Fitting a minibinder to the KH-like domain of Der

How can a small helical protein cover exposed aromatic and aliphatic side chains while accommodating the polar and positively charged groups around them? That is the problem posed by this site on the KH-like domain of the GTPase Der from Thermotoga neapolitana.

Target sequence: TKVPSSALNSALQKVLAFTNLPRGLKIFFGLQVDIKPPTFLFFVNNTEKIKEPQKVFLRRLIREYVFPFEGSPIFLKFKKSR

Starting binder, 70 residues: MSEEDRKLLLRVGEEIDRLVLRLADEDDIDVAIEVYRRSKKLVDEAPEAVREIFAPRVNGLKEFVEASMQ

Modelled complex:
Amino acid sequence: TKVPSSALNSALQKVLAFTNLPRGLKIFFGLQVDIKPPTFLFFVNNTEKIKEPQKVFLRRLIREYVFPFEGSPIFLKFKKSR
Amino acid sequence: MSEEDRKLLLRVGEEIDRLVLRLADEDDIDVAIEVYRRSKKLVDEAPEAVREIFAPRVNGLKEFVEASMQ
């Protein structure tokens, strides 16, 4: 299943409004870049502050607000701003 | 939302995704600025219902560009 990037980014903005990310970490937007397995690319300001808790948070955000992908892993990729 | 707006939503979304994918493989600030500029134009020219849906993406692109210029 491929989900619309608009649904992903609306969910991201909504949830980030009430989320405490590590100081100095910003997640700007994302999109799905693969289907098998579902893989999402997020554009961020700092990849060094993306640890397992941030990945768990993003996978949970996708499953709960965008699409469950039950029975499938969700892979995450990150692209840092310069 | 009208059927015309729904079709436009899909087309705008696909075009912005195409533009954004260029940033996945490129570290060129001029490319990032162009992706933002073209994405913003597409959204600004769209009906309000479509603009509201894409406003978070356009803002995120703006912030990504600003962070890349630092």

All structures and outcomes here are computed rather than measured, and real binding may differ. Each candidate is made from the best design so far, the incumbent, and compared with it.

Is glutamine in place of Ser68 enhancing, neutral or detrimental to affinity?

Result: Detrimental, as modelled. In the binder's third helix, serine rests against target Arg82, whereas glutamine shifts to target Ser81. Contacts with target Ser6 and Gln13 also disappear, suggesting that the longer side chain disturbs how the helix sits.

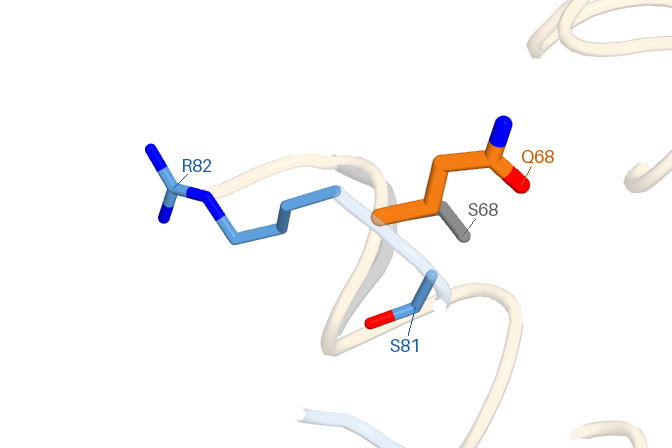
Glutamine (orange) in place of Ser68 (gray), with target Ser81 and Arg82 (blue). In every panel, a dashed line is a polar contact in that particular model; the text goes by what most predictions agree on, which may be fewer bonds.

Tyrosine in place of Ser68: keep or toss?

Result: Toss; predicted binding worsens. The ring reaches both Ser81 and Arg82 of the target, but binder Asp27 loses its salt bridge to target Lys79. Both replacements suggest that this position suits a small residue.

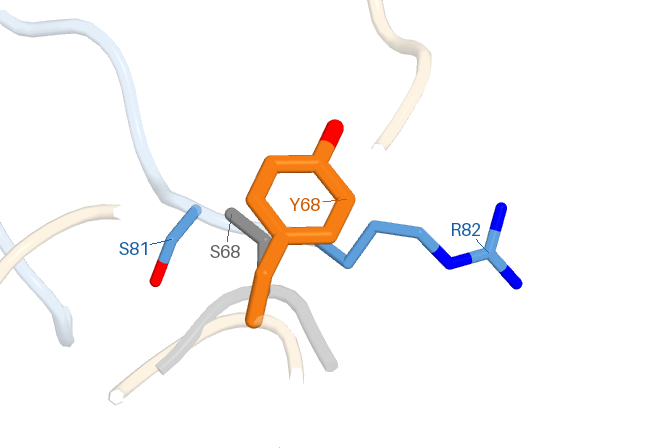
Tyrosine in place of Ser68, with target Ser81 and Arg82.

Suppose the binder has alanine in place of Pro56. What happens to binding?

Result: Little change is predicted, and proline stays. Either residue touches target Gln13 from the third helix, so the proline ring seems dispensable.

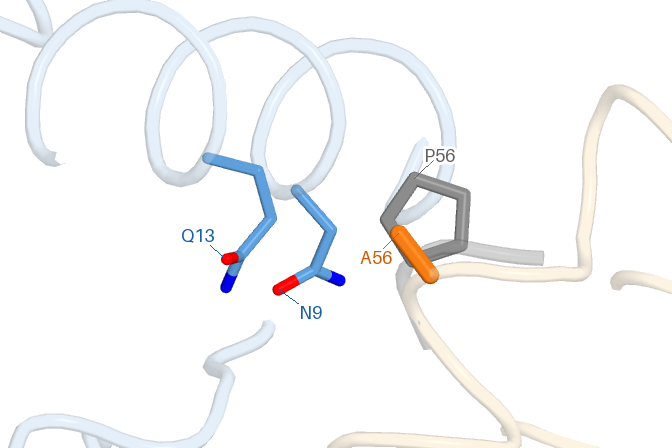
Alanine in place of Pro56, with target Asn9 and Gln13.

How would you classify isoleucine in place of Ala24: enhancing, neutral or detrimental?

Result: Detrimental to predicted affinity. This first-helix alanine only grazes target Leu41, Phe43 and Lys79. Isoleucine settles against Leu41, but the salt bridge from binder Asp27 to target Lys79 is lost, which may outweigh the added packing.

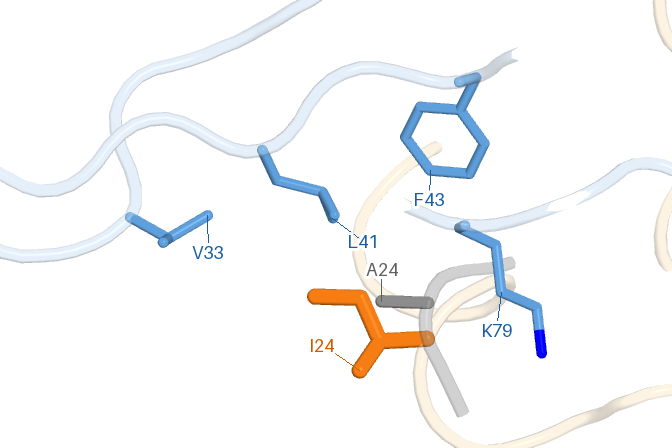
Isoleucine in place of Ala24, with target Val33, Leu41, Phe43 and Lys79.

Isoleucine in place of Leu61: keep or toss?

Result: Keep; predicted binding improves, and this candidate becomes the incumbent. Both isomers meet target Phe29 from the third helix. Binder Ala24, Arg57 and Phe64 gain contacts with target Phe43, Asn9 and Lys80, respectively, so branching nearer the backbone may help the surrounding surface fit.

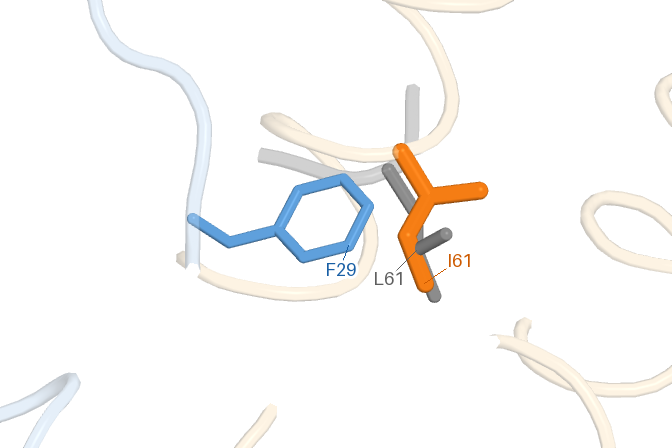
Isoleucine in place of Leu61, with target Phe29.

Suppose leucine is introduced in place of Gly60. How does binding respond?

Result: Hardly at all in the model, so glycine stays. Glycine, in the third helix, just brushes target Phe28 and Phe29. Leucine reaches target Gln13 instead, but losses elsewhere, including binder Val20 against target Leu31, may cancel the gain.

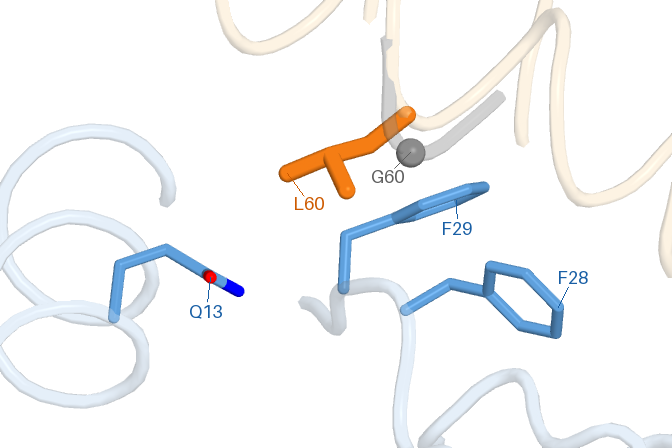
Leucine in place of Gly60, with target Gln13, Phe28 and Phe29.

Is alanine in place of Phe64 enhancing, neutral or detrimental?

Result: Strongly detrimental to predicted affinity. From the third helix, the ring nestles among target Phe28, Phe29 and Phe43 and reaches Lys79, Lys80 and Ser81. Alanine retains only Phe28, probably leaving much of this aromatic patch uncovered.

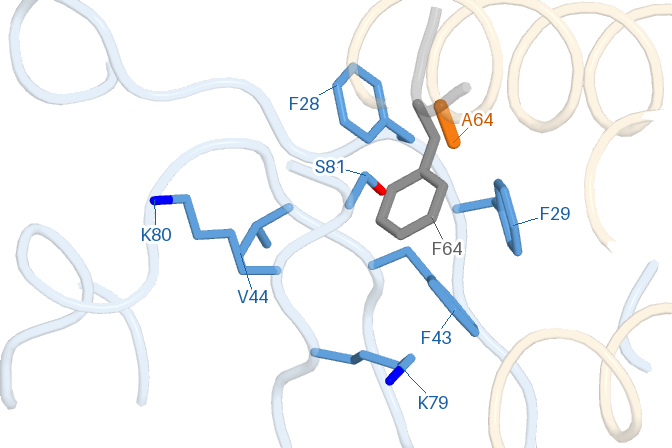
Alanine in place of Phe64, with target Phe28, Phe29, Phe43, Val44, Lys79, Lys80 and Ser81.

Phenylalanine in place of Glu63, together with tyrosine in place of Ser68: keep or toss?

Result: Toss; modelled binding is far worse. Third-helix position 63 still touches target Phe28 but forfeits a salt bridge to target Lys26. Tyrosine loses serine's hydrogen bond to the backbone of target Arg82. Both polar losses may matter, though their shares cannot be separated.

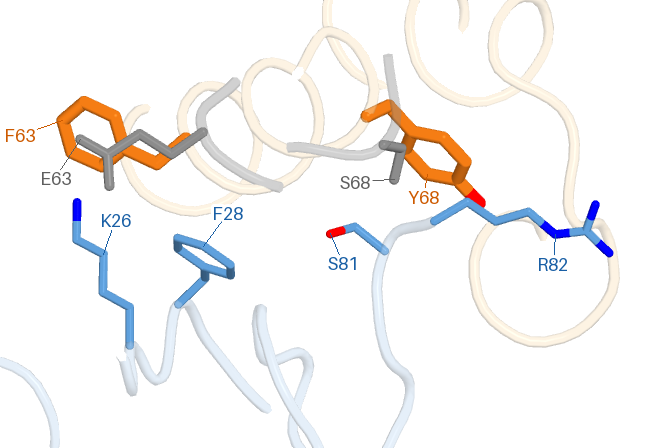
Phenylalanine in place of Glu63 and tyrosine in place of Ser68, with target Lys26, Phe28, Ser81 and Arg82.

Suppose the binder carries leucine in place of Ala24. What happens to binding?

Result: Little change is expected, and alanine stays. In this incumbent, alanine touches target Phe43 and makes a backbone hydrogen bond to target Lys79. Leucine instead lies against target Leu41 and Lys79, apparently an even trade, so size alone is unlikely to explain the isoleucine result.

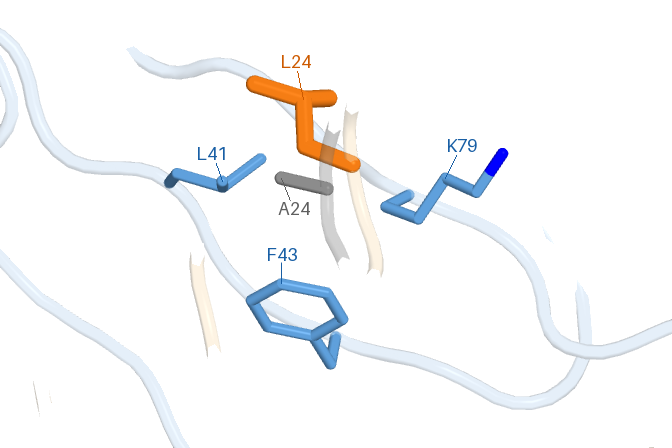
Leucine in place of Ala24, with target Leu41, Phe43 and Lys79.

How would you classify methionine in place of Ala24 plus tyrosine in place of Ser68: enhancing, neutral or detrimental?

Result: Strongly detrimental, by prediction. Methionine, like leucine, swaps target Phe43 for packing against Leu41 and Lys79. Tyrosine keeps contact with target Arg82 and adds Ser81, while binder Arg57 leaves target Asn9. These contacts do not explain so large a drop. Tyrosine is suspect from its earlier showing, but methionine is untested alone.

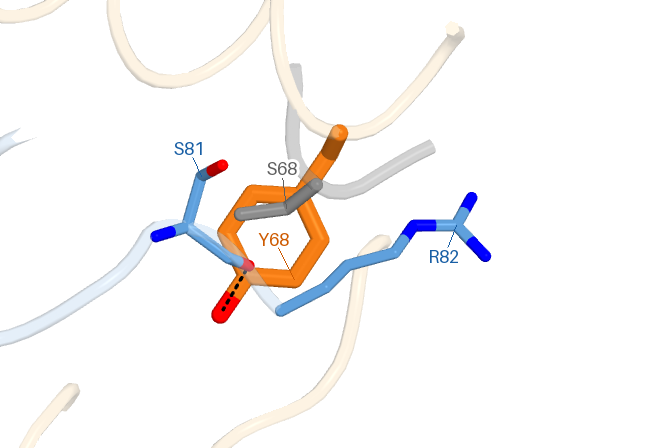
Tyrosine in place of Ser68, with target Ser81 and Arg82.

Serine in place of Phe64: keep or toss?

Result: Toss; predicted binding falls sharply. The model cannot place this candidate reliably, so its contacts are unknown. A small polar side chain is presumably a poor substitute for a ring among the target's phenylalanines.

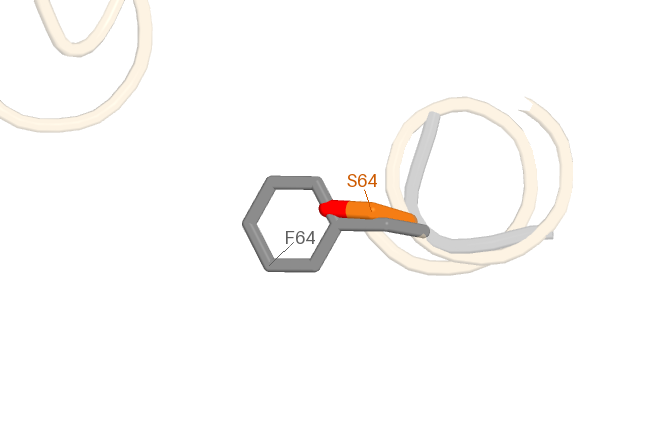
Serine in place of Phe64, with the previous binder overlaid on the new pose.

Suppose isoleucine stands in place of Val20. How does binding respond?

Result: It is predicted to stay about level, and valine remains. Both residues reach target Phe29, Leu31 and Phe43 from the first helix, so the extra carbon seems to add little.

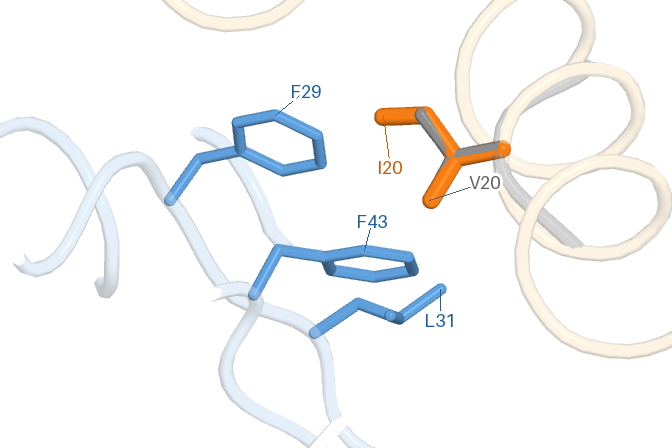
Isoleucine in place of Val20, with target Phe29, Leu31 and Phe43.

Is methionine in place of Phe64 enhancing, neutral or detrimental?

Result: Strongly detrimental to computed affinity. Methionine still meets target Phe28, Phe29, Phe43 and Ser81, but loses Lys79 and Lys80. Taken with alanine and serine, this suggests that hydrophobicity is insufficient and that the flat, rigid ring matters.

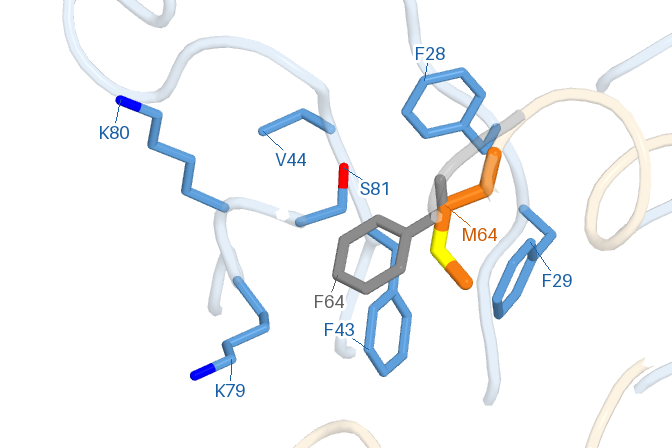
Methionine in place of Phe64, with target Phe28, Phe29, Phe43, Val44, Lys79, Lys80 and Ser81.

Proline in place of Glu48, together with leucine in place of Arg57: keep or toss?

Result: Keep; predicted binding improves, and both third-helix changes enter the incumbent. Position 48 has no consistent target contact before or after. Leucine touches target Ser5, Asn9 and Phe29, just as arginine does. It may avoid the cost of partly burying a charge, or proline may steady the local backbone, but neither change is tested alone.

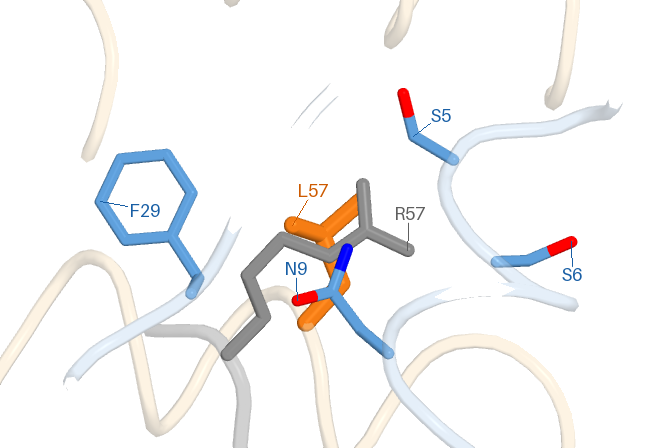
Leucine in place of Arg57, with target Ser5, Ser6, Asn9 and Phe29.

Suppose the binder has tyrosine in place of Glu63. What happens to binding?

Result: Little change is predicted, so glutamate stays. Both lean on target Phe28, and glutamate has no salt bridge to lose in this incumbent, which may explain the tolerance.

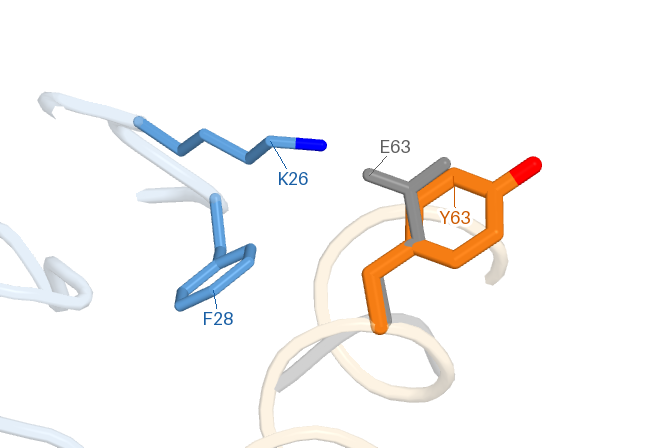
Tyrosine in place of Glu63, with target Lys26 and Phe28.

How would you classify asparagine in place of Asp17: enhancing, neutral or detrimental?

Result: Slightly enhancing in the model, and the change is carried forward. This first-helix residue keeps a hydrogen bond to target Ser5, gives up the one to that serine's backbone, and gains contact with target Leu31. A neutral amide may sit more comfortably than a carboxylate beside that nonpolar side chain.

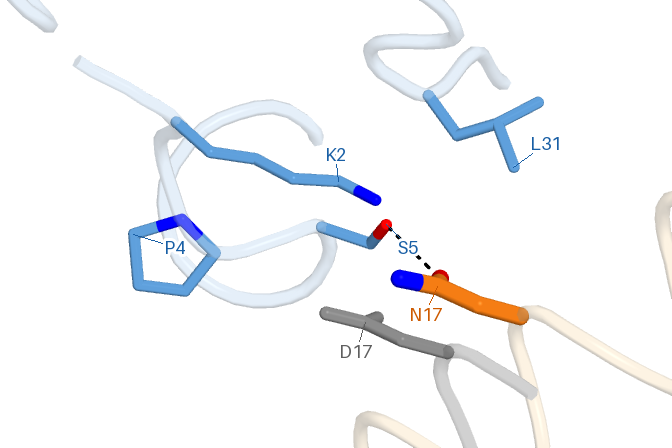
Asparagine in place of Asp17, with target Lys2, Pro4, Ser5 and Leu31.

Leucine in place of Ile29: keep or toss?

Result: Either; predicted binding is about the same, and the incumbent stands. In the second helix, isoleucine only skims target Arg82. Leucine makes fuller contact, apparently to little benefit.

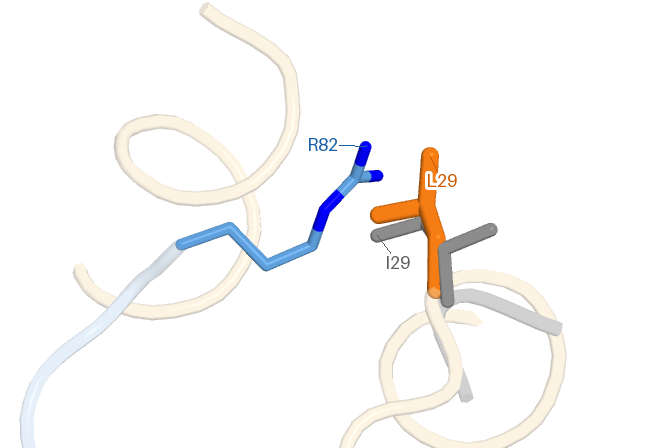
Leucine in place of Ile29, with target Arg82.

The best design overall carries asparagine in place of Asp17, proline in place of Glu48, leucine in place of Arg57 and isoleucine in place of Leu61. It is predicted to bind far better than the start, and its interface is modelled with confidence.

Final sequence: MSEEDRKLLLRVGEEINRLVLRLADEDDIDVAIEVYRRSKKLVDEAPPAVREIFAPLVNGIKEFVEASMQ

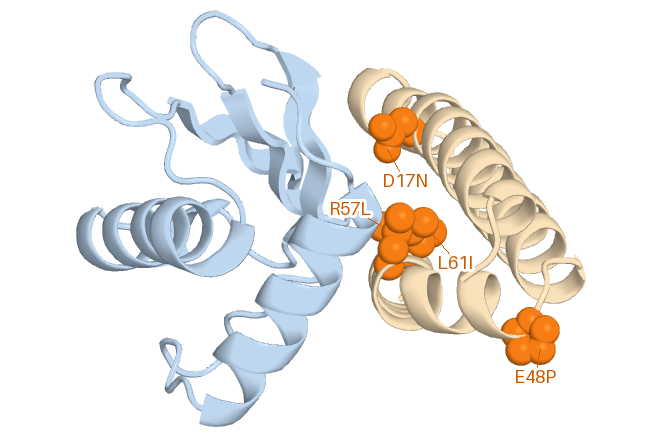
The final complex, with the target pale blue, the binder pale orange and side chains that differ from the start as orange spheres.

The predictions favor a binder that covers the target's Phe28, Phe29, Leu31 and Phe43 with closely fitting nonpolar side chains. The clearest preference is for phenylalanine at binder position 64, supported by isoleucine at 61 and valine or isoleucine at 20. Binder Leu21, Leu23 and Ala67 complete this surface, though they are not varied. Leucine at 57 and proline at 48 are favored as a pair.

Around that core, the predictions slightly favor a neutral hydrogen-bonding residue at binder position 17, and they plainly prefer serine to glutamine or tyrosine at 68. The final model also retains the salt bridge from binder Asp27 to target Lys79. They argue against alanine, serine or methionine at 64, isoleucine at 24 and added bulk at 68, while the single changes tried at 29, 56, 60 and 63 offer little.